# Mutating an antibody Fv against a Rhizobium DUF6894 protein

Target, a DUF6894 domain-containing protein from Rhizobium (possibly a single domain of it): MPRFYFNILSEAGSLDDWEGTELPDLDAARMEAVRDARALMSSAVLLGYDIASRSVEIRNETGDILLVLPFSEAVKRVG

Starting Fv: VH: QVQLVQSGAEVKKPGSSVKVSCKASGGRTSYHAISWVRQAPGQGLEYLGEVLIILDLINYNKKFKGRVTITADKSTSTAYMELSSLRSEDTAVYYCARLIVGDGDDDDDRAYWGQGTMVTVSS VL: DVVMTQSPLSLPVTLGQPASISCRSSQSLLDDDGDSELNWFQQRPGQSPRRLIYKGSERSSGVPDRFSGSGSGTDFTLKISRVEAEDVGVYYCMQDLQLPLTFGQGTKLEIK

This is the structural model for those sequences.
Amino acid sequence: MPRFYFNILSEAGSLDDWEGTELPDLDAARMEAVRDARALMSSAVLLGYDIASRSVEIRNETGDILLVLPFSEAVKRVG
Amino acid sequence: QVQLVQSGAEVKKPGSSVKVSCKASGGRTSYHAISWVRQAPGQGLEYLGEVLIILDLINYNKKFKGRVTITADKSTSTAYMELSSLRSEDTAVYYCARLIVGDGDDDDDRAYWGQGTMVTVSS
Amino acid sequence: DVVMTQSPLSLPVTLGQPASISCRSSQSLLDDDGDSELNWFQQRPGQSPRRLIYKGSERSSGVPDRFSGSGSGTDFTLKISRVEAEDVGVYYCMQDLQLPLTFGQGTKLEIK
Repeated sequence: MPRFYFNILSEAGSLDDWEGTELPDLDAARMEAVRDARALMSSAVLLGYDIASRSVEIRNETGDILLVLPFSEAVKRVG
Repeated sequence: QVQLVQSGAEVKKPGSSVKVSCKASGGRTSYHAISWVRQAPGQGLEYLGEVLIILDLINYNKKFKGRVTITADKSTSTAYMELSSLRSEDTAVYYCARLIVGDGDDDDDRAYWGQGTMVTVSS
Repeated sequence: DVVMTQSPLSLPVTLGQPASISCRSSQSLLDDDGDSELNWFQQRPGQSPRRLIYKGSERSSGVPDRFSGSGSGTDFTLKISRVEAEDVGVYYCMQDLQLPLTFGQGTKLEIK
């Protein structure tokens, strides 16, 4: 199974995922990034922090960027 | 499986400090806030503070006036809570717990508690 | 801080009969999405607490359907439709709308 790395991007730089996660394909990696972004935002809001401007950057084992998911795209807005 | 494993029981003298560890594993638990809660013998539950390990975001209950220090080690997925200037009324079981229901795991609405760490403060 | 007040503090119940526990918050627990950020926990003797109910009325995974939560805003109720011997313990409400997290005093449920 390919290994994907889920880095968290902010204005201050990148928080790198050193271990990575083995997942069957990029579609599975996108879903994992959505779950990560939602978990982090939920926890941060309770702690009094707005981190919606951050993104998850998905890389493969050779360092290629496969996808950048803004945290704001991990949630649905309801009016 | 999500697990929270705490360090062992401690006996302390008044005026000293105690540091309790909480190792998180499974379910990407470092991406979820970890709460510190204590329970004195025969008493209710009392919140001490919160940490989001991966981002090192921390909140304290102001009731403790700086006696509580929470830290995290991302590399080991471990949170630490240190309580200083111990008094006899600090005798309690100290828990770490994942209590907040979020959207990061659609199937995981459970609370996860460590096994508890008994801290006894006696002269 | 949000003050959580439970009643009763002691609840002797006959086996097989219903039980009801009340929790009142000092301010509304409704969040921006219209969910009440109110939880019910059960602590059996000698054990860590276990969540029964979240968001006021949602049963946590693995919790029997004899447990139900109701209420909104400031007034909440946990009901046990038919008390079983394993239900002995202390029940706590907790709000997670804002920090610090705060708990009710606890309700000790005992079999008569």

Residues are numbered sequentially along each chain, without an antibody numbering scheme. All structures and binding outcomes were computed, and none was measured.

The site was mostly helical, running from acidic target Glu32 and Asp36, past Ala39, Leu40 and Ser43, to hydrophobic Leu46 and Leu47. Heavy-chain Arg28 formed salt bridges with the acidic residues, and heavy-chain Tyr31 lay against target Asp36 and Leu40. CDR-H2 covered target Leu40, Ser43 and Leu47 and reached the target's loop residues Leu15 and Tyr49. Heavy-chain Ile100 and light-chain Leu99 both rested on target Leu46.

## The heavy-chain loops around target Ala39 and Leu40

Step 1 made heavy-chain Tyr31→Asn/Ile54→Gly/Gly104→Ala, which scored below the starting baseline. The complex could not be modelled reliably, leaving the new contacts unknown. The first two mutations shrank side chains that had covered target Asp36, Leu40 and Leu15, so lost packing was a plausible cause, though no single mutation could be blamed.

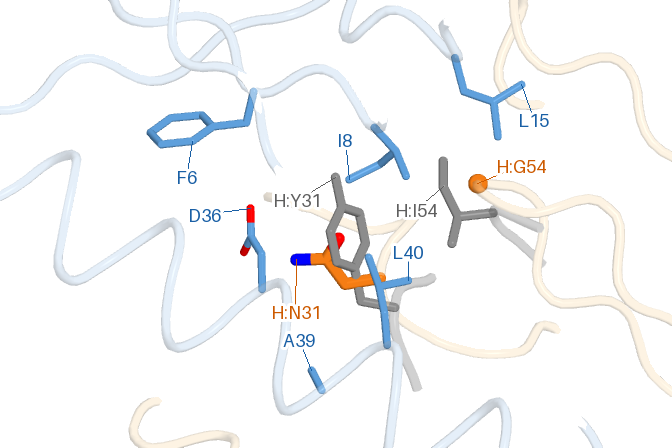
Heavy-chain Tyr31→Asn/Ile54→Gly, with old side chains in gray, new ones in orange, and target residues including Leu15, Asp36 and Leu40 in blue. Throughout, dashed lines are the polar contacts of just the one model drawn; the text counts only contacts that most of the models share.

With heavy-chain His32→Tyr/Leu52→Phe/Gly104→Ser, step 2 came out far behind in the prediction. Again no dependable binding geometry emerged. Heavy-chain His32 had rested on target Ala39, and heavy-chain Leu52 on target Leu40 and Ser43. Larger rings may not have fitted so close to the helix.

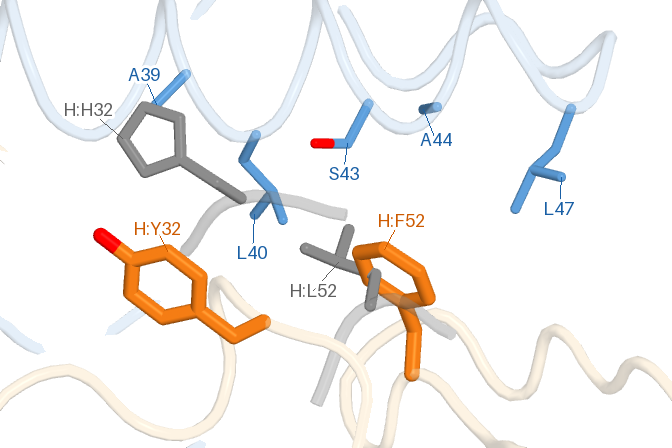
Heavy-chain His32→Tyr/Leu52→Phe beside target Ala39, Leu40 and Ser43.

Step 3 introduced heavy-chain Gly102→Asn/Gly104→Asn/Asp105→Tyr, and computed binding went up. These CDR-H3 glycines had only grazed the target, and the aspartate had made no lasting contact. Now heavy-chain Asn102 hydrogen-bonded to target Ser43 and the backbone of Ala39, heavy-chain Asn104 lay against target Arg38, and heavy-chain Tyr105 hydrogen-bonded to target Asp36. Each also packed against target Ala39, whose small side chain lets polar groups approach the helix backbone.

Elsewhere, heavy-chain Ile58 gained a backbone hydrogen bond to target Tyr49, while heavy-chain Ala33 lost its bond to target Ser43. The credit could not be divided among the mutations, and all three entered the baseline.

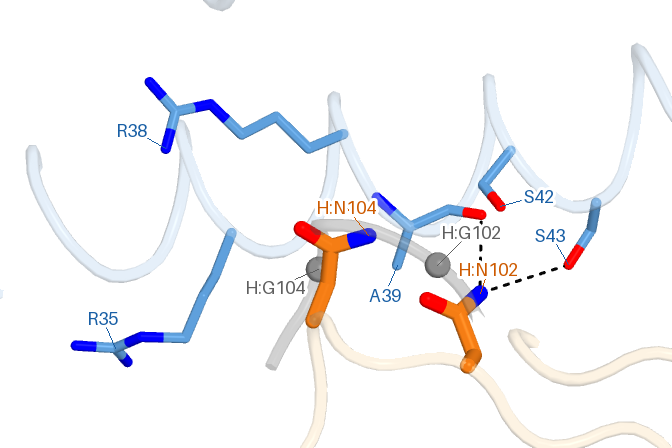
Heavy-chain Gly102→Asn/Gly104→Asn along target Arg35, Arg38, Ala39, Ser42 and Ser43.

In step 4, heavy-chain Tyr31→Glu/Leu52→Ile with light-chain Leu97→Ile lowered predicted affinity. The glutamate gave up the tyrosine's packing on target Asp36 and Leu40, and may have been repelled by the acidic patch. Heavy-chain residue 52 traded target Leu40 for Ala44 and Leu47, while light-chain residue 97 still only brushed target Leu46. Uncovering target Leu40 probably contributed.

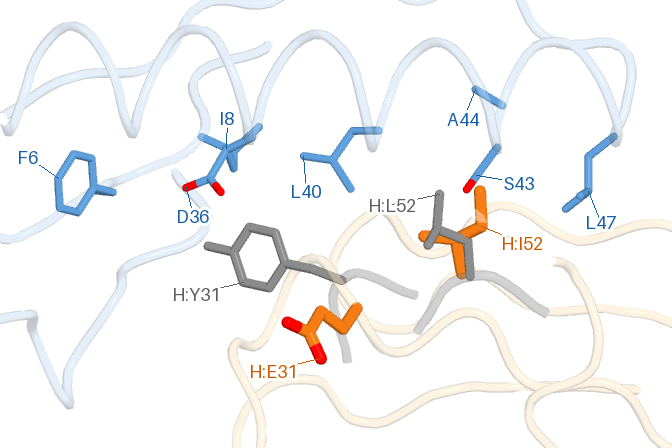
Heavy-chain Tyr31→Glu/Leu52→Ile with target Asp36, Leu40, Ser43, Ala44 and Leu47.

## CDR-H3 and CDR-H2 along the helix

Step 5, heavy-chain Ile100→Thr alone, was strongly disfavored by the calculation. Isoleucine had packed against target Leu46, whereas the smaller, polar threonine merely skimmed target Ser43. Hydrogen bonds from heavy-chain Ile58 and Asn59 to target Tyr49 and Leu47 also disappeared, and new CDR-H1 contacts with target Phe6 did not compensate. The hydrophobic contact seemed to help seat the wider interface.

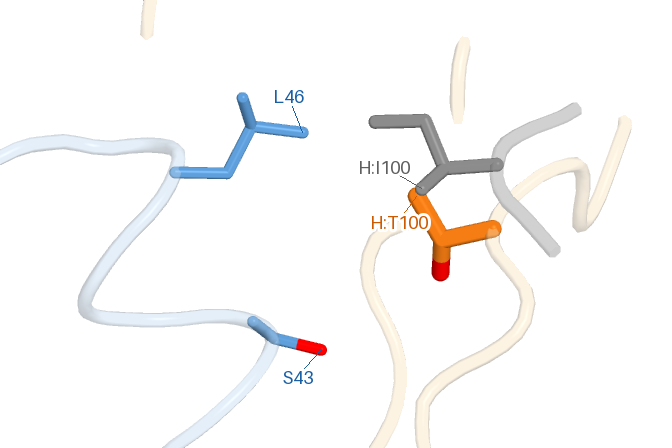
Heavy-chain Ile100→Thr near target Ser43 and Leu46.

Heavy-chain Ile54→Leu/Asp107→Glu, in step 6, scored above the baseline. The isoleucine had by then been only loosely touching target Leu15 and Leu40. Leucine, which branches farther from the backbone, settled against target Leu40, although heavy-chain Leu55 lost target Ile51. Heavy-chain residue 107 had no stable contact in either form, making the leucine the likelier cause, though it was not tested alone. Both mutations were carried forward.

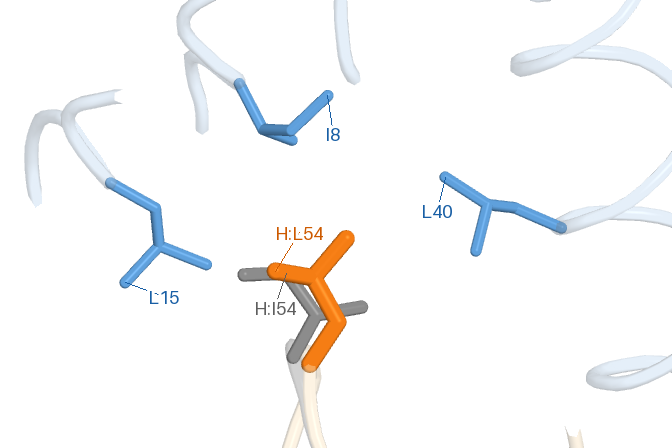
Heavy-chain Ile54→Leu among target Ile8, Leu15 and Leu40.

Step 7 tried heavy-chain Leu55→Val/Asn59→Phe/Asn102→Ile, and computed binding fell sharply. The shorter valine met target Arg54 instead of Leu40. Neither phenylalanine nor isoleucine could reproduce the asparagines' hydrogen bonds, to target Ser43 and the backbones of Leu47 and Ala39. Heavy-chain Asn104 also lost its packing. Added hydrophobicity appeared to be a poor exchange for well-placed amides.

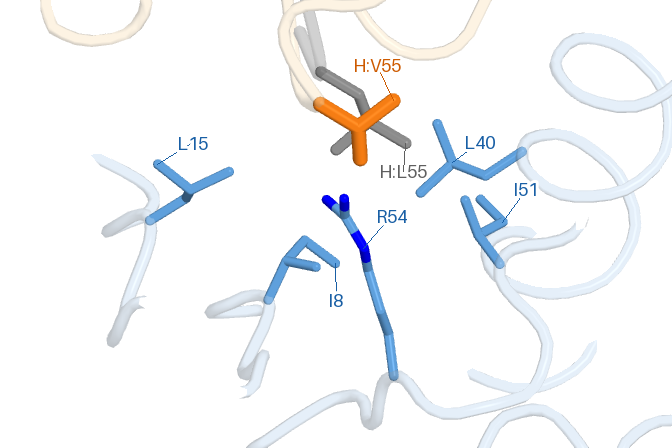
Heavy-chain Leu55→Val with target Leu40, Ile51 and Arg54.

For heavy-chain Val101→Pro/Asn102→Phe/Asn104→Val, step 8, predicted affinity was much lower. The asparagines' contacts with target Arg38, Ala39 and Ser43 vanished, and none of the new residues engaged the target consistently. Heavy-chain Asn59 also let go of target Leu47. Besides the loss of the amides, proline may have reshaped the loop.

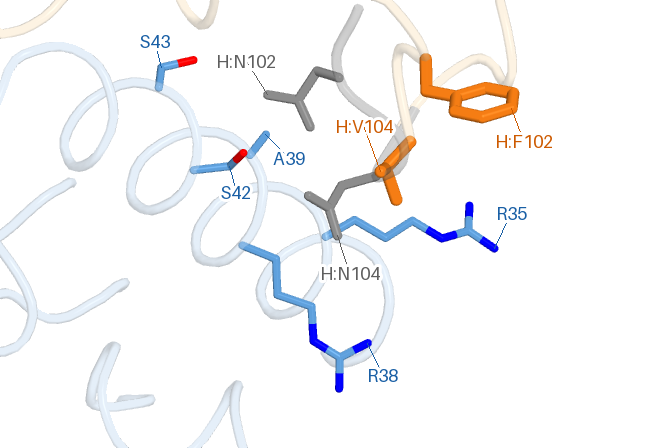
Heavy-chain Asn102→Phe/Asn104→Val opposite target Arg38, Ala39 and Ser43.

Step 9 made the single mutation heavy-chain Leu54→Thr and scored far below the baseline. Packing against target Leu40 gave way to a glancing contact with target Leu15. With no other contact changing, this suggested that the position needed a nonpolar side chain long enough to reach target Leu40.

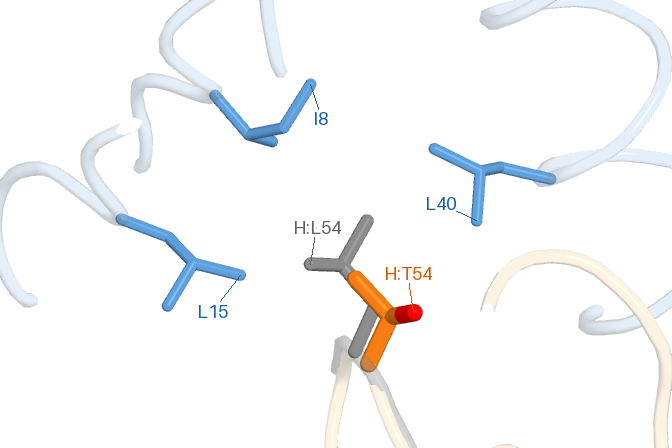
Heavy-chain Leu54→Thr among target Ile8, Leu15 and Leu40.

## CDR-H1, CDR-H3 and the charged end of the site

In step 10, heavy-chain Tyr31→Arg/Asn102→Ser came out behind in the prediction. Arginine kept the packing on target Asp36 and Leu40 and added a salt bridge to the aspartate. Serine, although polar, lost the asparagine's hydrogen bonds to target Ala39 and Ser43, perhaps for lack of reach. The CDR-H2 hydrogen bonds to target Leu47 and Tyr49 went too, and the salt bridge apparently could not offset these losses.

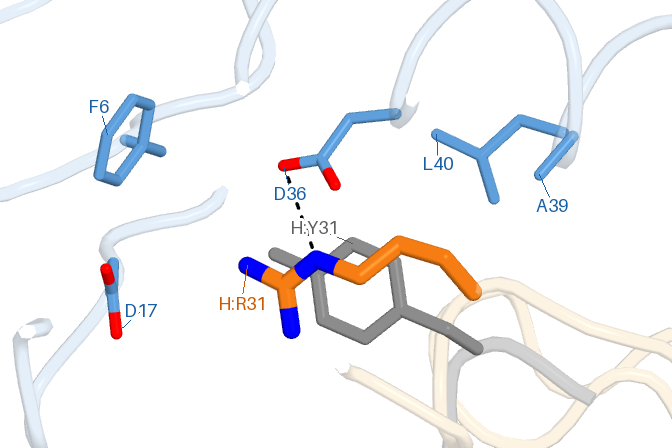
Heavy-chain Tyr31→Arg beside target Asp36, Ala39 and Leu40.

Step 11 paired heavy-chain Asn104→Gln with light-chain Leu97→Tyr, and computed binding went down. Glutamine retained target Arg38 and Ala39 and also reached Arg35, while the tyrosine, like the leucine before it, hardly met target Leu46. The contacts did not explain the decline.

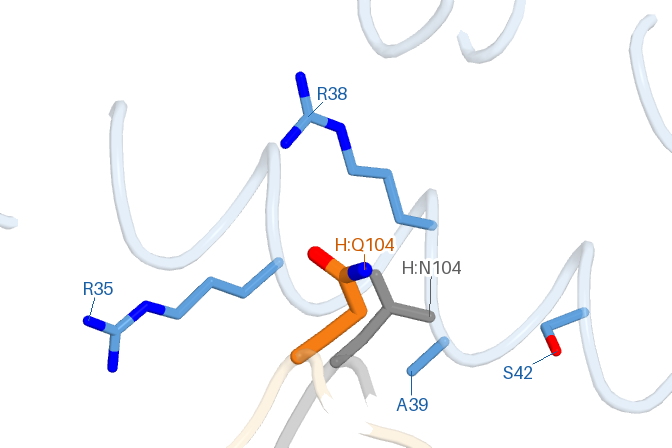
Heavy-chain Asn104→Gln with target Arg35, Arg38 and Ala39.

Heavy-chain Ser30→Leu, in step 12, was disfavored by the calculation. Neither side chain held a contact with the target, so the interface offered no explanation. An exposed leucine or an altered CDR-H1 shape might have carried a cost.

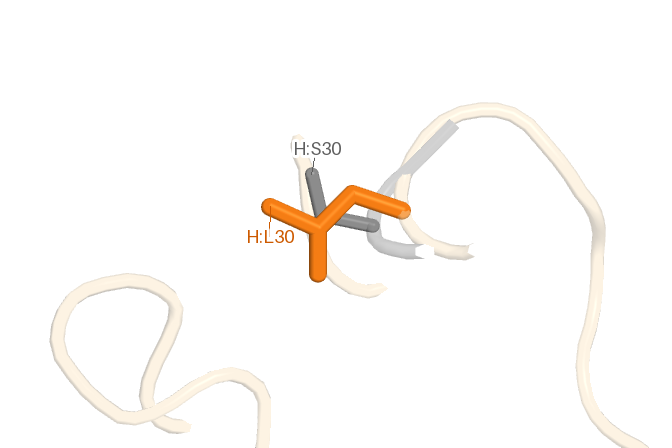
Heavy-chain Ser30→Leu, with no target residue near enough to show.

Step 13 combined heavy-chain Leu57→Ile/Asn104→Ile with light-chain Leu99→Phe, and predicted affinity was far lower. The Fv could not be placed with confidence. Every mutation had altered an existing contact: heavy-chain Leu57 with target Ala44 and Tyr49, heavy-chain Asn104 with target Arg38 and Ala39, and light-chain Leu99 with target Leu46 and Leu47. Different branching or extra bulk could have spoiled any of them.

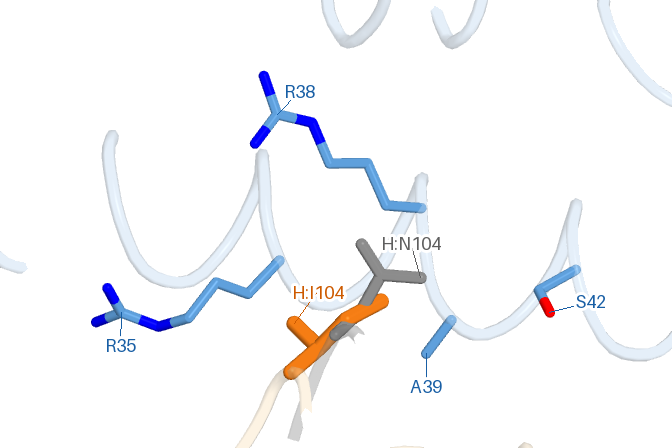
Heavy-chain Asn104→Ile near target Arg35, Arg38 and Ala39.

With heavy-chain Glu50→Asn/Tyr105→His and light-chain Leu97→Ile, step 14 fell far behind in the prediction. Histidine lay against target Arg35, giving up the longer tyrosine's hydrogen bond to target Asp36 and its packing on Ala39. Heavy-chain residue 50 still met target Leu47, and light-chain residue 97 lost its faint contact. Heavy-chain Asn59 and Asn102 lost their bonds to the target backbone, although heavy-chain Tyr31 gained hydrogen bonds. The histidine was a reasonable suspect, but its effect was not isolated.

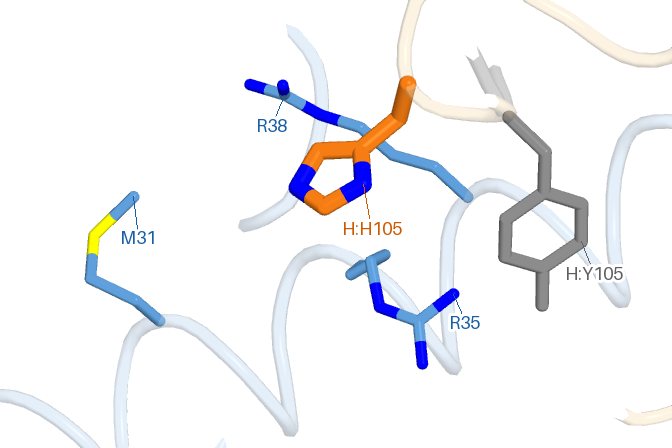
Heavy-chain Tyr105→His near target Met31, Arg35 and Arg38, with the old binder superimposed on the new pose.

Step 15, heavy-chain Asp106→Pro alone, was favored by the calculation. The aspartate had held no contact, and proline only grazed target Arg35. However, neighboring heavy-chain Glu107, from step 6, now formed a salt bridge with that arginine, while heavy-chain Leu52 lost target Ser43. Proline restricts the backbone and may have turned the glutamate toward its partner. The mutation was kept.

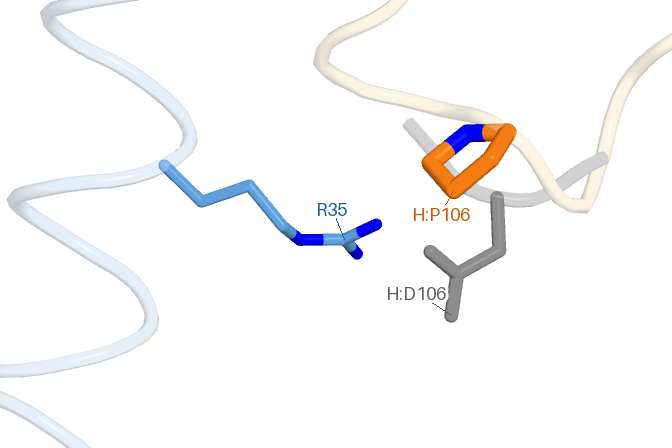
Heavy-chain Asp106→Pro beside target Arg35.

## The whole interface

The best design carried heavy-chain Ile54→Leu/Gly102→Asn/Gly104→Asn/Asp105→Tyr/Asp106→Pro/Asp107→Glu and an unchanged light chain. It scored far above the start, and its interface was predicted with confidence.

Final Fv: VH: QVQLVQSGAEVKKPGSSVKVSCKASGGRTSYHAISWVRQAPGQGLEYLGEVLILLDLINYNKKFKGRVTITADKSTSTAYMELSSLRSEDTAVYYCARLIVNDNYPEDDRAYWGQGTMVTVSS VL: DVVMTQSPLSLPVTLGQPASISCRSSQSLLDDDGDSELNWFQQRPGQSPRRLIYKGSERSSGVPDRFSGSGSGTDFTLKISRVEAEDVGVYYCMQDLQLPLTFGQGTKLEIK

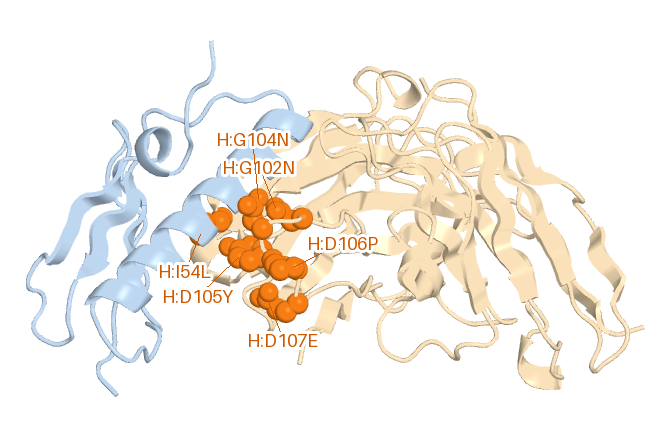
The final complex, with the target in pale blue, the binder in pale orange, and side chains that differ from the start as orange spheres.

The predictions favored hydrophobic cover for the target's leucines: heavy-chain Tyr31, Leu52, Leu54 and Leu55 around target Leu40, heavy-chain Ile100 on target Leu46, and light-chain Leu99 across target Leu46 and Leu47. Single mutations supported heavy-chain Leu54 and Ile100 most directly.

Where the target's backbone was accessible, they favored amides, with heavy-chain Asn59, Asn102 and Asn104 bonding to target Leu47, Ala39 and Arg38, respectively. At the charged end, the preferred design set heavy-chain Arg28 against target Glu32 and Asp36, heavy-chain Tyr105 within hydrogen-bonding reach of target Asp36, and heavy-chain Glu107, preceded by proline, against target Arg35.

The calculations argued against small polar residues at heavy-chain positions 54 and 100, and against leucine at heavy-chain position 30. On the less direct evidence of combined mutations, they also disfavored replacing the interface asparagines or tyrosines, or putting phenylalanine where a leucine already fitted.